Changes to a minibinder against a bacterial Sel1 repeat family protein

The target, a Sel1 repeat family protein: MKPTLTPATFRSLSGAELAAAGLSLPLQALHADAQGDWDRAHELCQQGGTRDGDWVHAYLHRKEGDLGNAGYWYARAGRTMPDRGIPLDDEWTAIAAVLLGHGHEKAERYTKSTKDAKKGG

The starting binder: SEKERRLNEYIEFLRDYIRQLIRELREAIENGASPEEIERLIRLLERAQRYLRISLEKRRRAEEEEQQQ

Backbone model:
């Protein structure tokens, strides 16, 4: 039996387990970020040139507090930057859930929060 | 290539962003902004300059590889 990865179990994968899982470059970037290797995450998210990679890239710049740069990458990803009150870990979890295919409940919460933030502007 | 186009577009964004940050820093100094706000702008500027350097190096390497082929 092969259990489906949740954001929590995905975060806990060892390097060998991650390599064996065959995950996309944006997911590999999210994992590297969770392990504290921001530079590797930043490199990985850019290698594929995909919208999912751009989303992770935007998140990484939001995490480092560079909102101008983050805004560029959110726009390129076709996403809206989360309201500043949304915790970074909540966004990480939402991105992971969406990219892992478990994102229905998390994506709804994240999408609702982003929509509320735009309405509040 | 698509990768080169994406890289060039980001480089141009970074140049514009750096110009904006320099203007914001100058205005903050002229308006007597707090030391914390000035330091925040300096850190952002230094990061943007670093990302531009990295992006330009990536472009240089790609150009060198094409010439060697």
């Amino acid at each position: 039996m092969k259990p489906t990865l949740t954001p929590a179990t995905f975060r806990s994968l060892s390097g060998a387990e991650l390599a064996a899982a065959g995950l996309s470059l944006p997911l590999q970037a999210l994992h590297a970020d969770a392990q504290g290797d921001w530079d590797r995450a930043h490199e990985l998210c850019q290698q594929g040139g995909t919208r999912d990679g751009d989303w992770v890239h935007a998140y990484l710049h939001r995490k480092e507090g560079d909102l101008g740069n983050a805004g560029y990458w959110y726009a390129r990803a076709g996403r809206t930057m989360p309201d500043r009150g949304i915790p970074l870990d909540d966004e990480w979890t939402a991105i992971a859930a969406v990219l892992l295919g478990h994102g229905h409940e998390k994506a709804e919460r994240y999408t609702k929060s982003t929509k509320d933030a735009k309405k509040g502007g | 290539s698509e990768k080169e186009r994406r890289l060039n577009e980001y480089i141009e964004f970074l140049r514009d962003y750096i110009r904006q940050l320099i203007r914001e820093l100058r205005e903050a100094i002229e308006n007597g902004a707090s030391p914390e706000e000035i330091e925040r702008l300096i850190r952002l500027l230094e990061r943007a300059q670093r990302y531009l350097r990295i992006s330009l190096e990536k472009r240089r390497r790609a150009e060198e590889e094409e010439q060697q082929q």

All structures and binding changes here were computed by a prediction model, and none was measured.

1. The model predicted greatly impaired binding for Y10->W/F13->M compared with the starting binder. Both positions lay on the binder's first helix. Y10 had hydrogen-bonded to the target's N69 and packed against N69, Y72 and W73, while F13 rested on N69 and Y72. The variant could not be placed reliably on the target. Disturbing this aromatic cluster was the likely cause, though the two changes could not be judged separately.

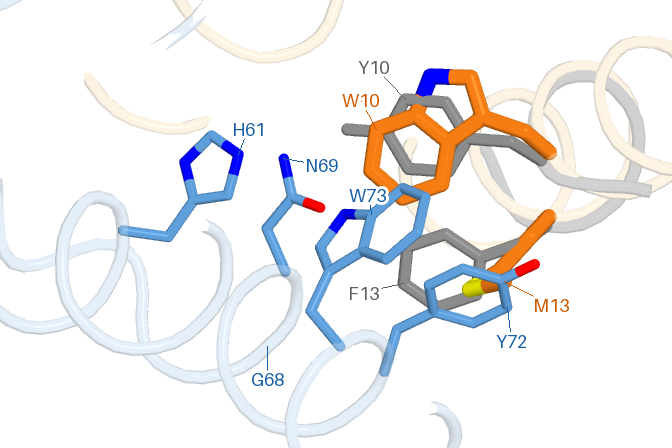
Y10->W/F13->M laid onto the earlier pose, with old side chains in gray, new ones in orange and target residues H61, G68, N69, Y72 and W73 in blue. Dashes in these pictures mark polar contacts in a single prediction; the description keeps to bonds found in a majority of the models.

2. The complex with the A62->V variant was predicted to hold together more tightly than the starting one. Neither alanine nor valine at this site on the binder's second helix made steady contact with the target, so the contacts did not explain the gain. The variant became the incumbent, meaning the best design so far and the basis for further changes.

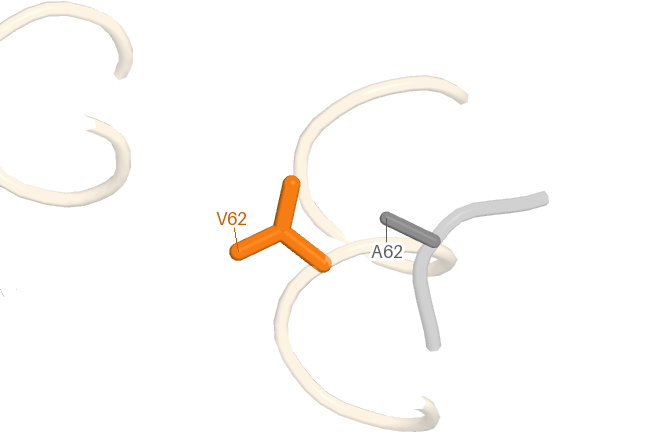
A62->V, with no target residue close enough to be drawn.

3. Incorporating E9->Y left predicted affinity about the same. On the binder's first helix, E9 had formed a salt bridge with the target's R76, whereas tyrosine only grazed Y72 and R76. That suggested the salt bridge was dispensable, or that the ring's faint contacts made up for it. The incumbent kept its glutamate.

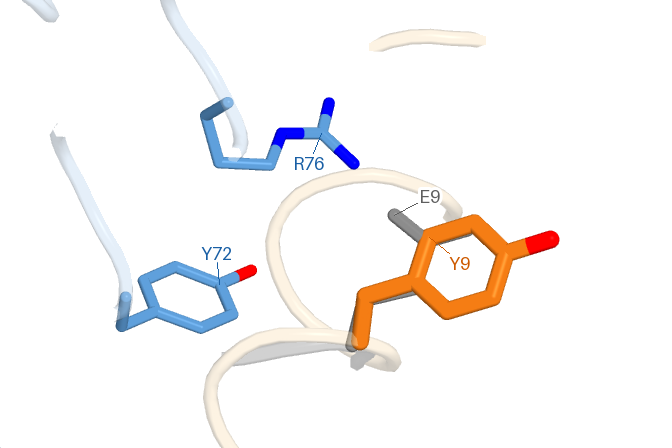
E9->Y beside the target's Y72 and R76.

4. For Y10->W alone, the model gave much weaker binding than for the incumbent. The binder's tyrosine had hydrogen-bonded to the target's N69, made a backbone hydrogen bond with Y72, and packed against both residues and W73. With tryptophan, no credible pose emerged, so this change was damaging even with F13 intact. The larger ring probably fitted poorly, and it had no hydroxyl to offer.

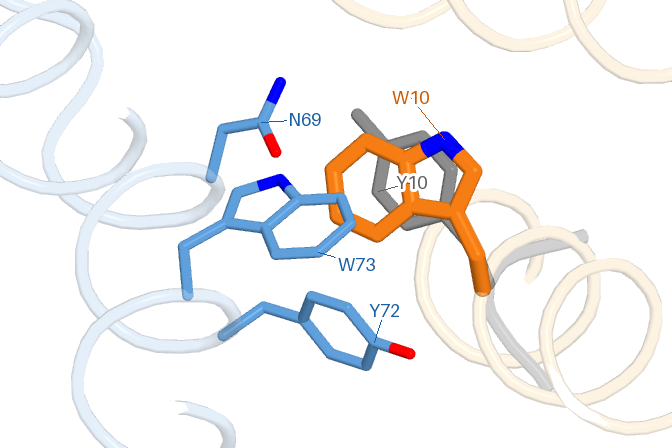
Y10->W overlaid on the earlier pose, with the target's N69, Y72 and W73.

5. The R47->S variant was expected to bind more tightly than the incumbent. R47, on the binder's second helix, had lain against the target's E64 and formed a salt bridge with it, while serine made no lasting contact. The contacts offered no clear reason for the gain, although an exposed salt bridge can return little for the cost of immobilizing a long side chain. R47->S joined A62->V in the new incumbent.

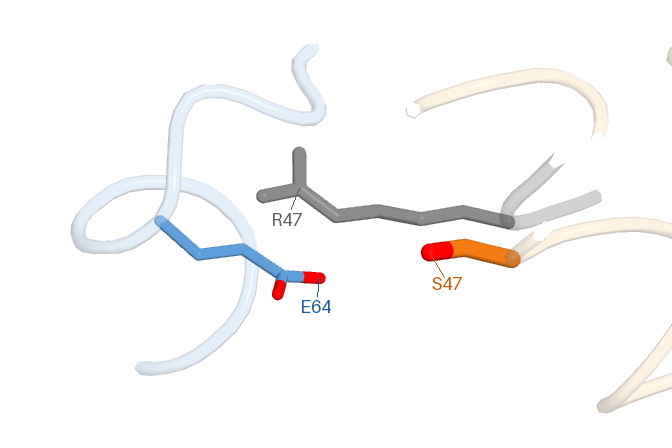
R47->S near the target's E64.

6. Introducing Y10->I sharply reduced predicted affinity. The binder's Y10 had been hydrogen-bonded to the target's N69 and the backbone at Y72, with its ring against Y72 and W73. The isoleucine variant had no dependable pose. A short, branched hydrocarbon presumably could replace neither the flat ring nor its polar tip, and the change was dropped.

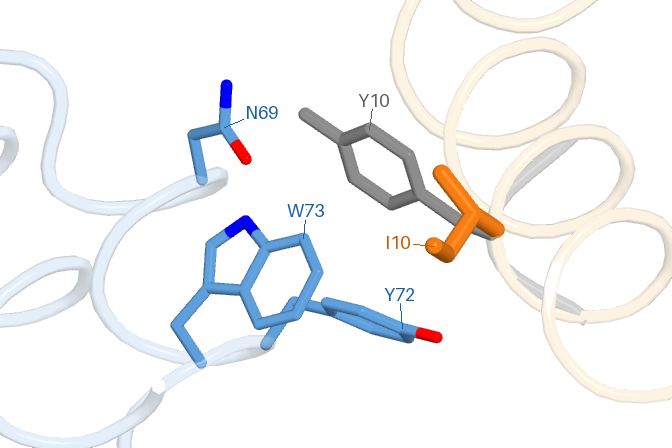
Y10->I superimposed on the earlier pose, with the target's N69, Y72 and W73.

7. Modelled binding for Y10->F/K58->N fell far below that of the incumbent. The binder shifted on the target, and F10 only brushed Y72, without the tyrosine's hydrogen bonds or its packing on W73. On the second helix, K58 had hydrogen-bonded to the target's Q46, but the shorter asparagine found no steady partner. Losing polar anchors on both helices may have let the binder slide.

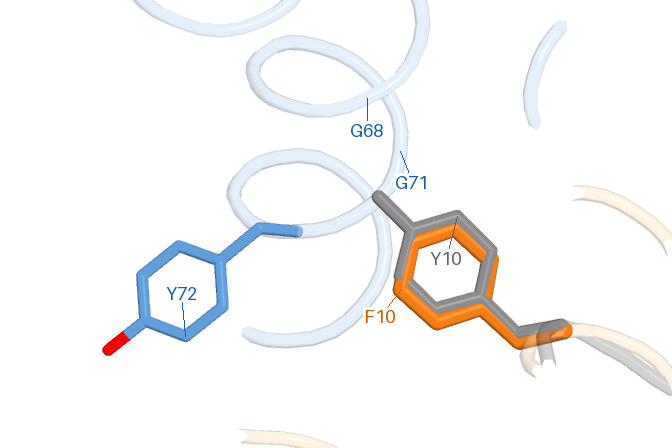
Y10->F with the old binder laid onto the new pose, showing the target's G68, G71 and Y72.

8. The complex with Y10->W/Y17->Q was predicted to be much weaker than the incumbent's. Y17, further along the binder's first helix, had hydrogen-bonded to D66 in a target loop and packed against D66, G68 and N69. The model could not settle on a pose for the variant. Since Y10->W had already done similar damage alone, this said little about glutamine at position 17.

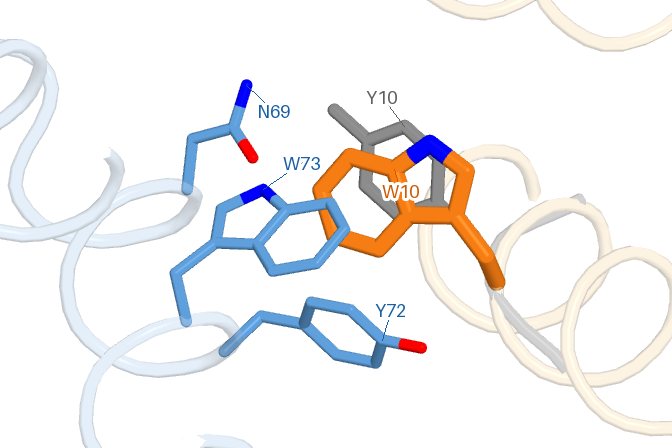
Y10->W from this variant, laid onto the earlier pose with the target's N69, Y72 and W73.

9. Incorporating Y10->H/L44->G caused a large drop in computed affinity, and no trustworthy pose remained. Histidine is aromatic and polar, but it may have been too short to reproduce Y10's hydrogen bond to the target's N69. Glycine removed the side chain with which L44, on the binder's second helix, had leaned on the target's D66, and it also tends to destabilize helices. Either change could have been responsible.

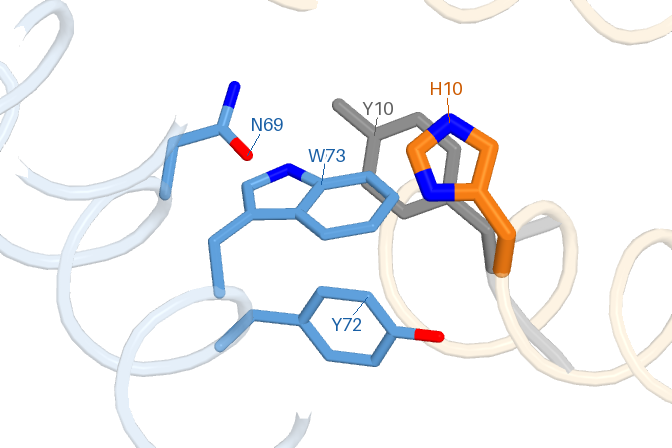
Y10->H placed on the earlier pose beside the target's N69, Y72 and W73.

10. The prediction for K58->P was severely impaired binding. The binder's lysine had donated a hydrogen bond to the target's Q46, and the proline variant could not be positioned with any certainty. Proline cannot make that bond and also interrupts a helix's backbone hydrogen bonding, so the loss may have reflected a distorted second helix as much as the missing contact.

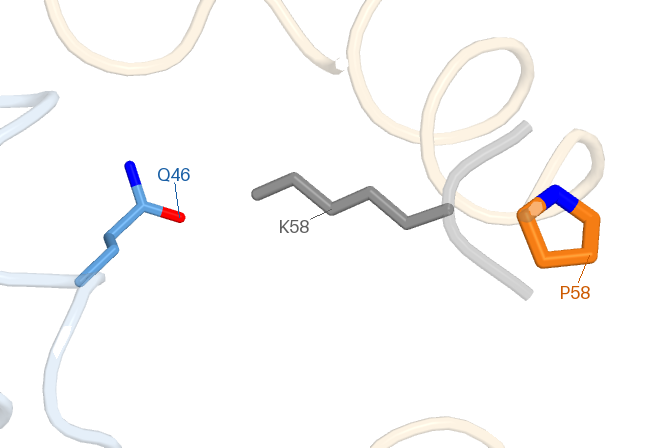
K58->P overlaid on the earlier pose near the target's Q46.

11. The Y10->L/L44->M variant was modelled as binding far less tightly than the incumbent, with no reliable pose. Leucine lacked the ring and hydroxyl that Y10 had presented to the target's N69, Y72 and W73. Methionine was a milder substitute for the leucine that had touched the target's D66. The earlier results made position 10 the likelier cause, but neither change was tested alone.

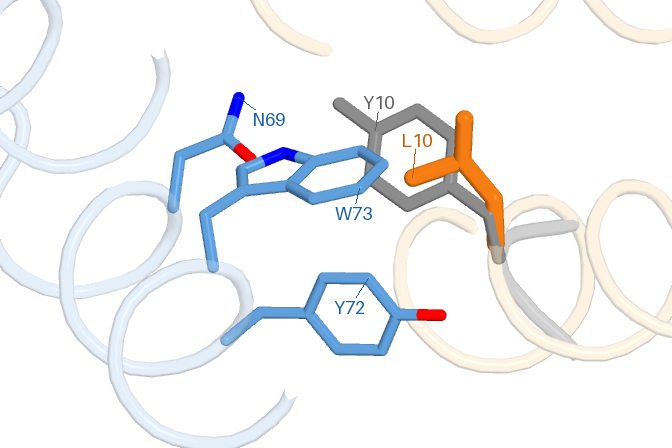
Y10->L superimposed on the earlier pose, with the target's N69, Y72 and W73.

12. Introducing Y10->F by itself lowered predicted affinity, clearly but less drastically than the other replacements at this site. The binder's F10 still packed against the target's Y72 and W73, but the hydrogen bonds involving N69 and Y72 were gone. Apparently the six-membered ring preserved the packing, while the hydroxyl added to the grip. The much larger loss in trial 7 suggested that K58->N had done harm of its own there.

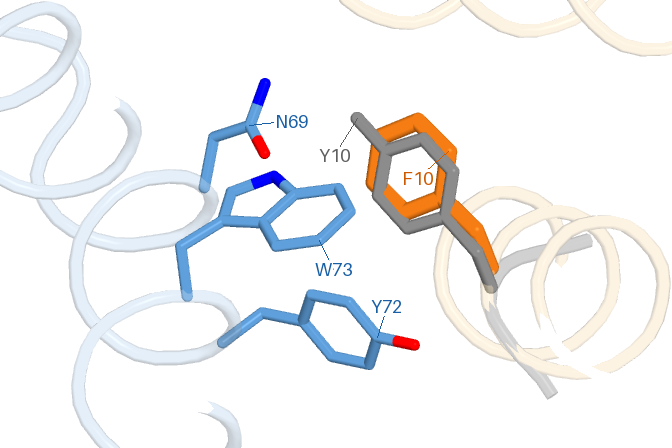
Y10->F among the target's N69, Y72 and W73.

13. The model returned greatly weakened binding for Y17->F. The binder's tyrosine had hydrogen-bonded to the target's D66 and lain across D66, G68 and N69, whereas phenylalanine kept only the contact with G68. The two side chains differ by just a hydroxyl, a good donor for an aspartate, so that bond to the target's loop appeared to be a major anchor. The incumbent retained Y17.

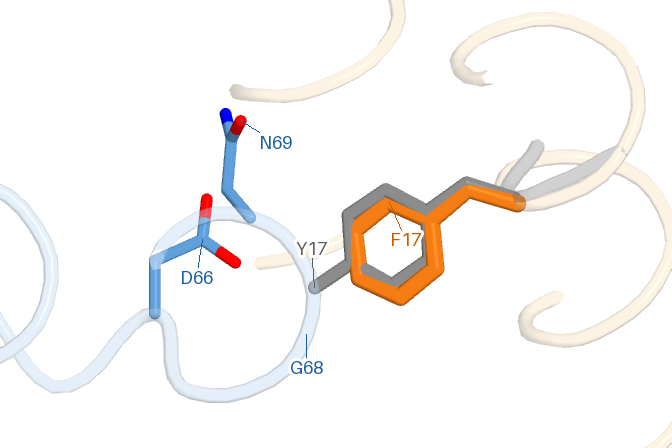
Y17->F beside the target's D66, G68 and N69.

14. The complex with R5->V/Y17->P was expected to be far weaker than the incumbent's, and its pose was unresolved. R5, early in the binder's first helix, had sat near the target's R76, so valine removed a possible repulsion between positive charges. Any benefit was probably swamped by proline, which eliminated Y17's hydrogen bond to the target's D66 and could have kinked the helix.

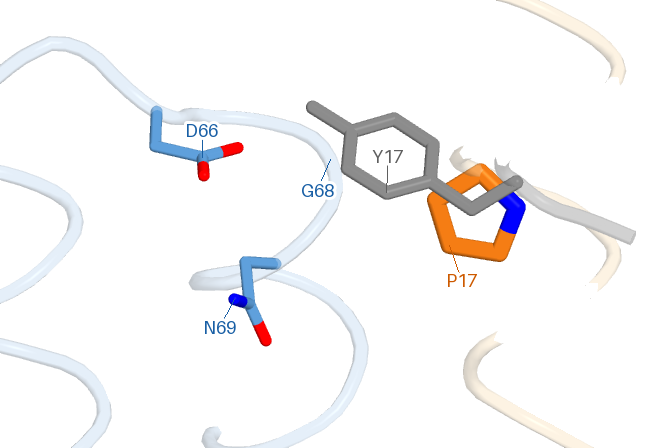
Y17->P laid onto the earlier pose, with the target's D66, G68 and N69.

15. Incorporating F13->K cut predicted affinity steeply. The binder's phenylalanine had packed against the target's N69 and Y72. Lysine made no consistent contact, and the binder adopted a different pose. A flexible, charged side chain seemed a poor match for this uncharged patch, where a flat ring could shield the surface from water.

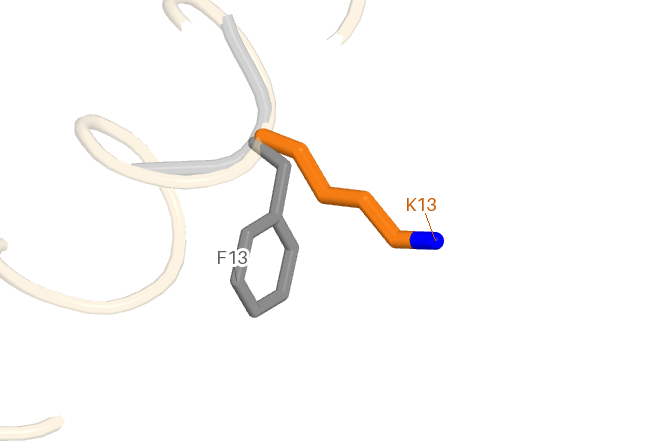
F13->K with the old binder laid onto the new pose and no target residue near enough to be drawn.

16. The computed result for R6->A/Y51->F was weaker binding than the incumbent's. On the binder's first helix, R6 had formed a salt bridge with the target's D54 and packed against G49 and R76, despite sharing R76's charge. Alanine only skimmed Y72 and R76, and the binder's E9 also lost its salt bridge to R76. On the second helix, Y51 had touched the target's H61, while F51 reached W38 and H42 as well. Losing R6 therefore looked the more likely cause, though it was not isolated.

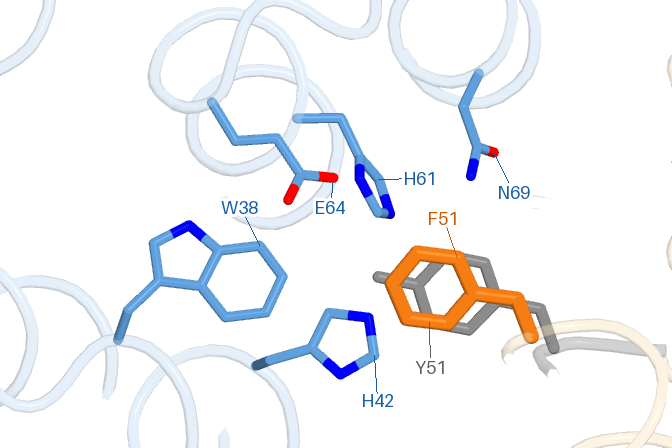
Y51->F with the target's W38, H42, H61, E64 and N69.

17. The E9->Y/I42->R variant was predicted to bind more tightly than the incumbent. The binder's Y9 again gave up the salt bridge for glancing contact with the target's Y72 and R76, and R6 stopped packing against R76. Position 42, on the binder's second helix, had no steady target contact as either isoleucine or arginine, so the contacts left the gain unexplained. E9->Y had been neutral in an earlier background, which hinted at a role for I42->R without establishing it. Both changes were kept.

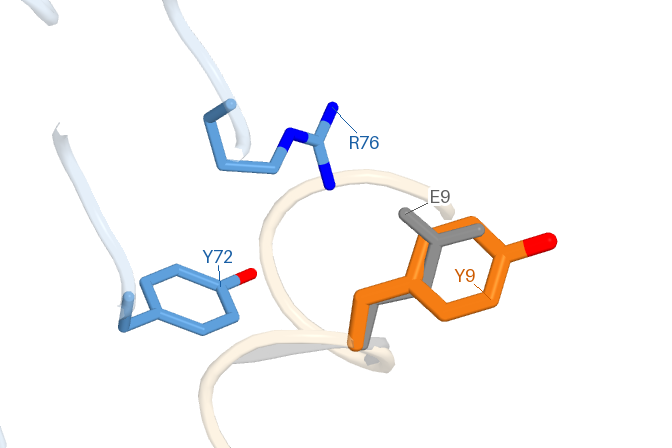
E9->Y from this variant, next to the target's Y72 and R76.

The best design overall carried E9->Y/I42->R/R47->S/A62->V. It was predicted to bind far better than the starting binder, with a confidently modelled interface.

Its sequence was: SEKERRLNYYIEFLRDYIRQLIRELREAIENGASPEEIERLRRLLESAQRYLRISLEKRRRVEEEEQQQ

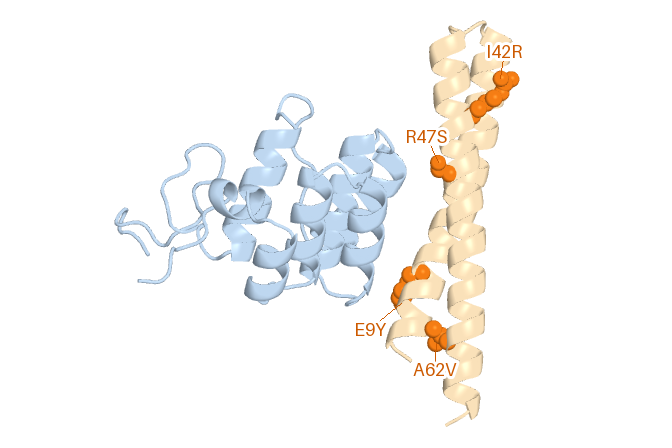
The final complex, with the target in pale blue, the binder in pale orange and side chains that differ from the start as orange spheres.

For this target, the predictions favored three aromatic residues along the binder's first helix. Position 10 needed tyrosine, to pack against the target's Y72 and W73 and hydrogen-bond to N69. Position 13 suited phenylalanine against N69 and Y72, and position 17 needed tyrosine's hydroxyl for D66. Around that core, the final model used the binder's R6 to pair with the target's D54, K58 to hydrogen-bond to Q46, L44 to rest on D66, and Y51 to pack against H42 and H61. The evidence for those supporting positions was less direct, coming from paired changes or a proline.

The predictions argued against replacing Y10 or Y17, even with phenylalanine, against lysine at position 13, and against proline within the helices. Salt bridges to the target's E64 and R76 appeared expendable. All the predicted gains came from side chains that ended up with little or no target contact, so the favored approach was to preserve the aromatic core and vary the positions around it.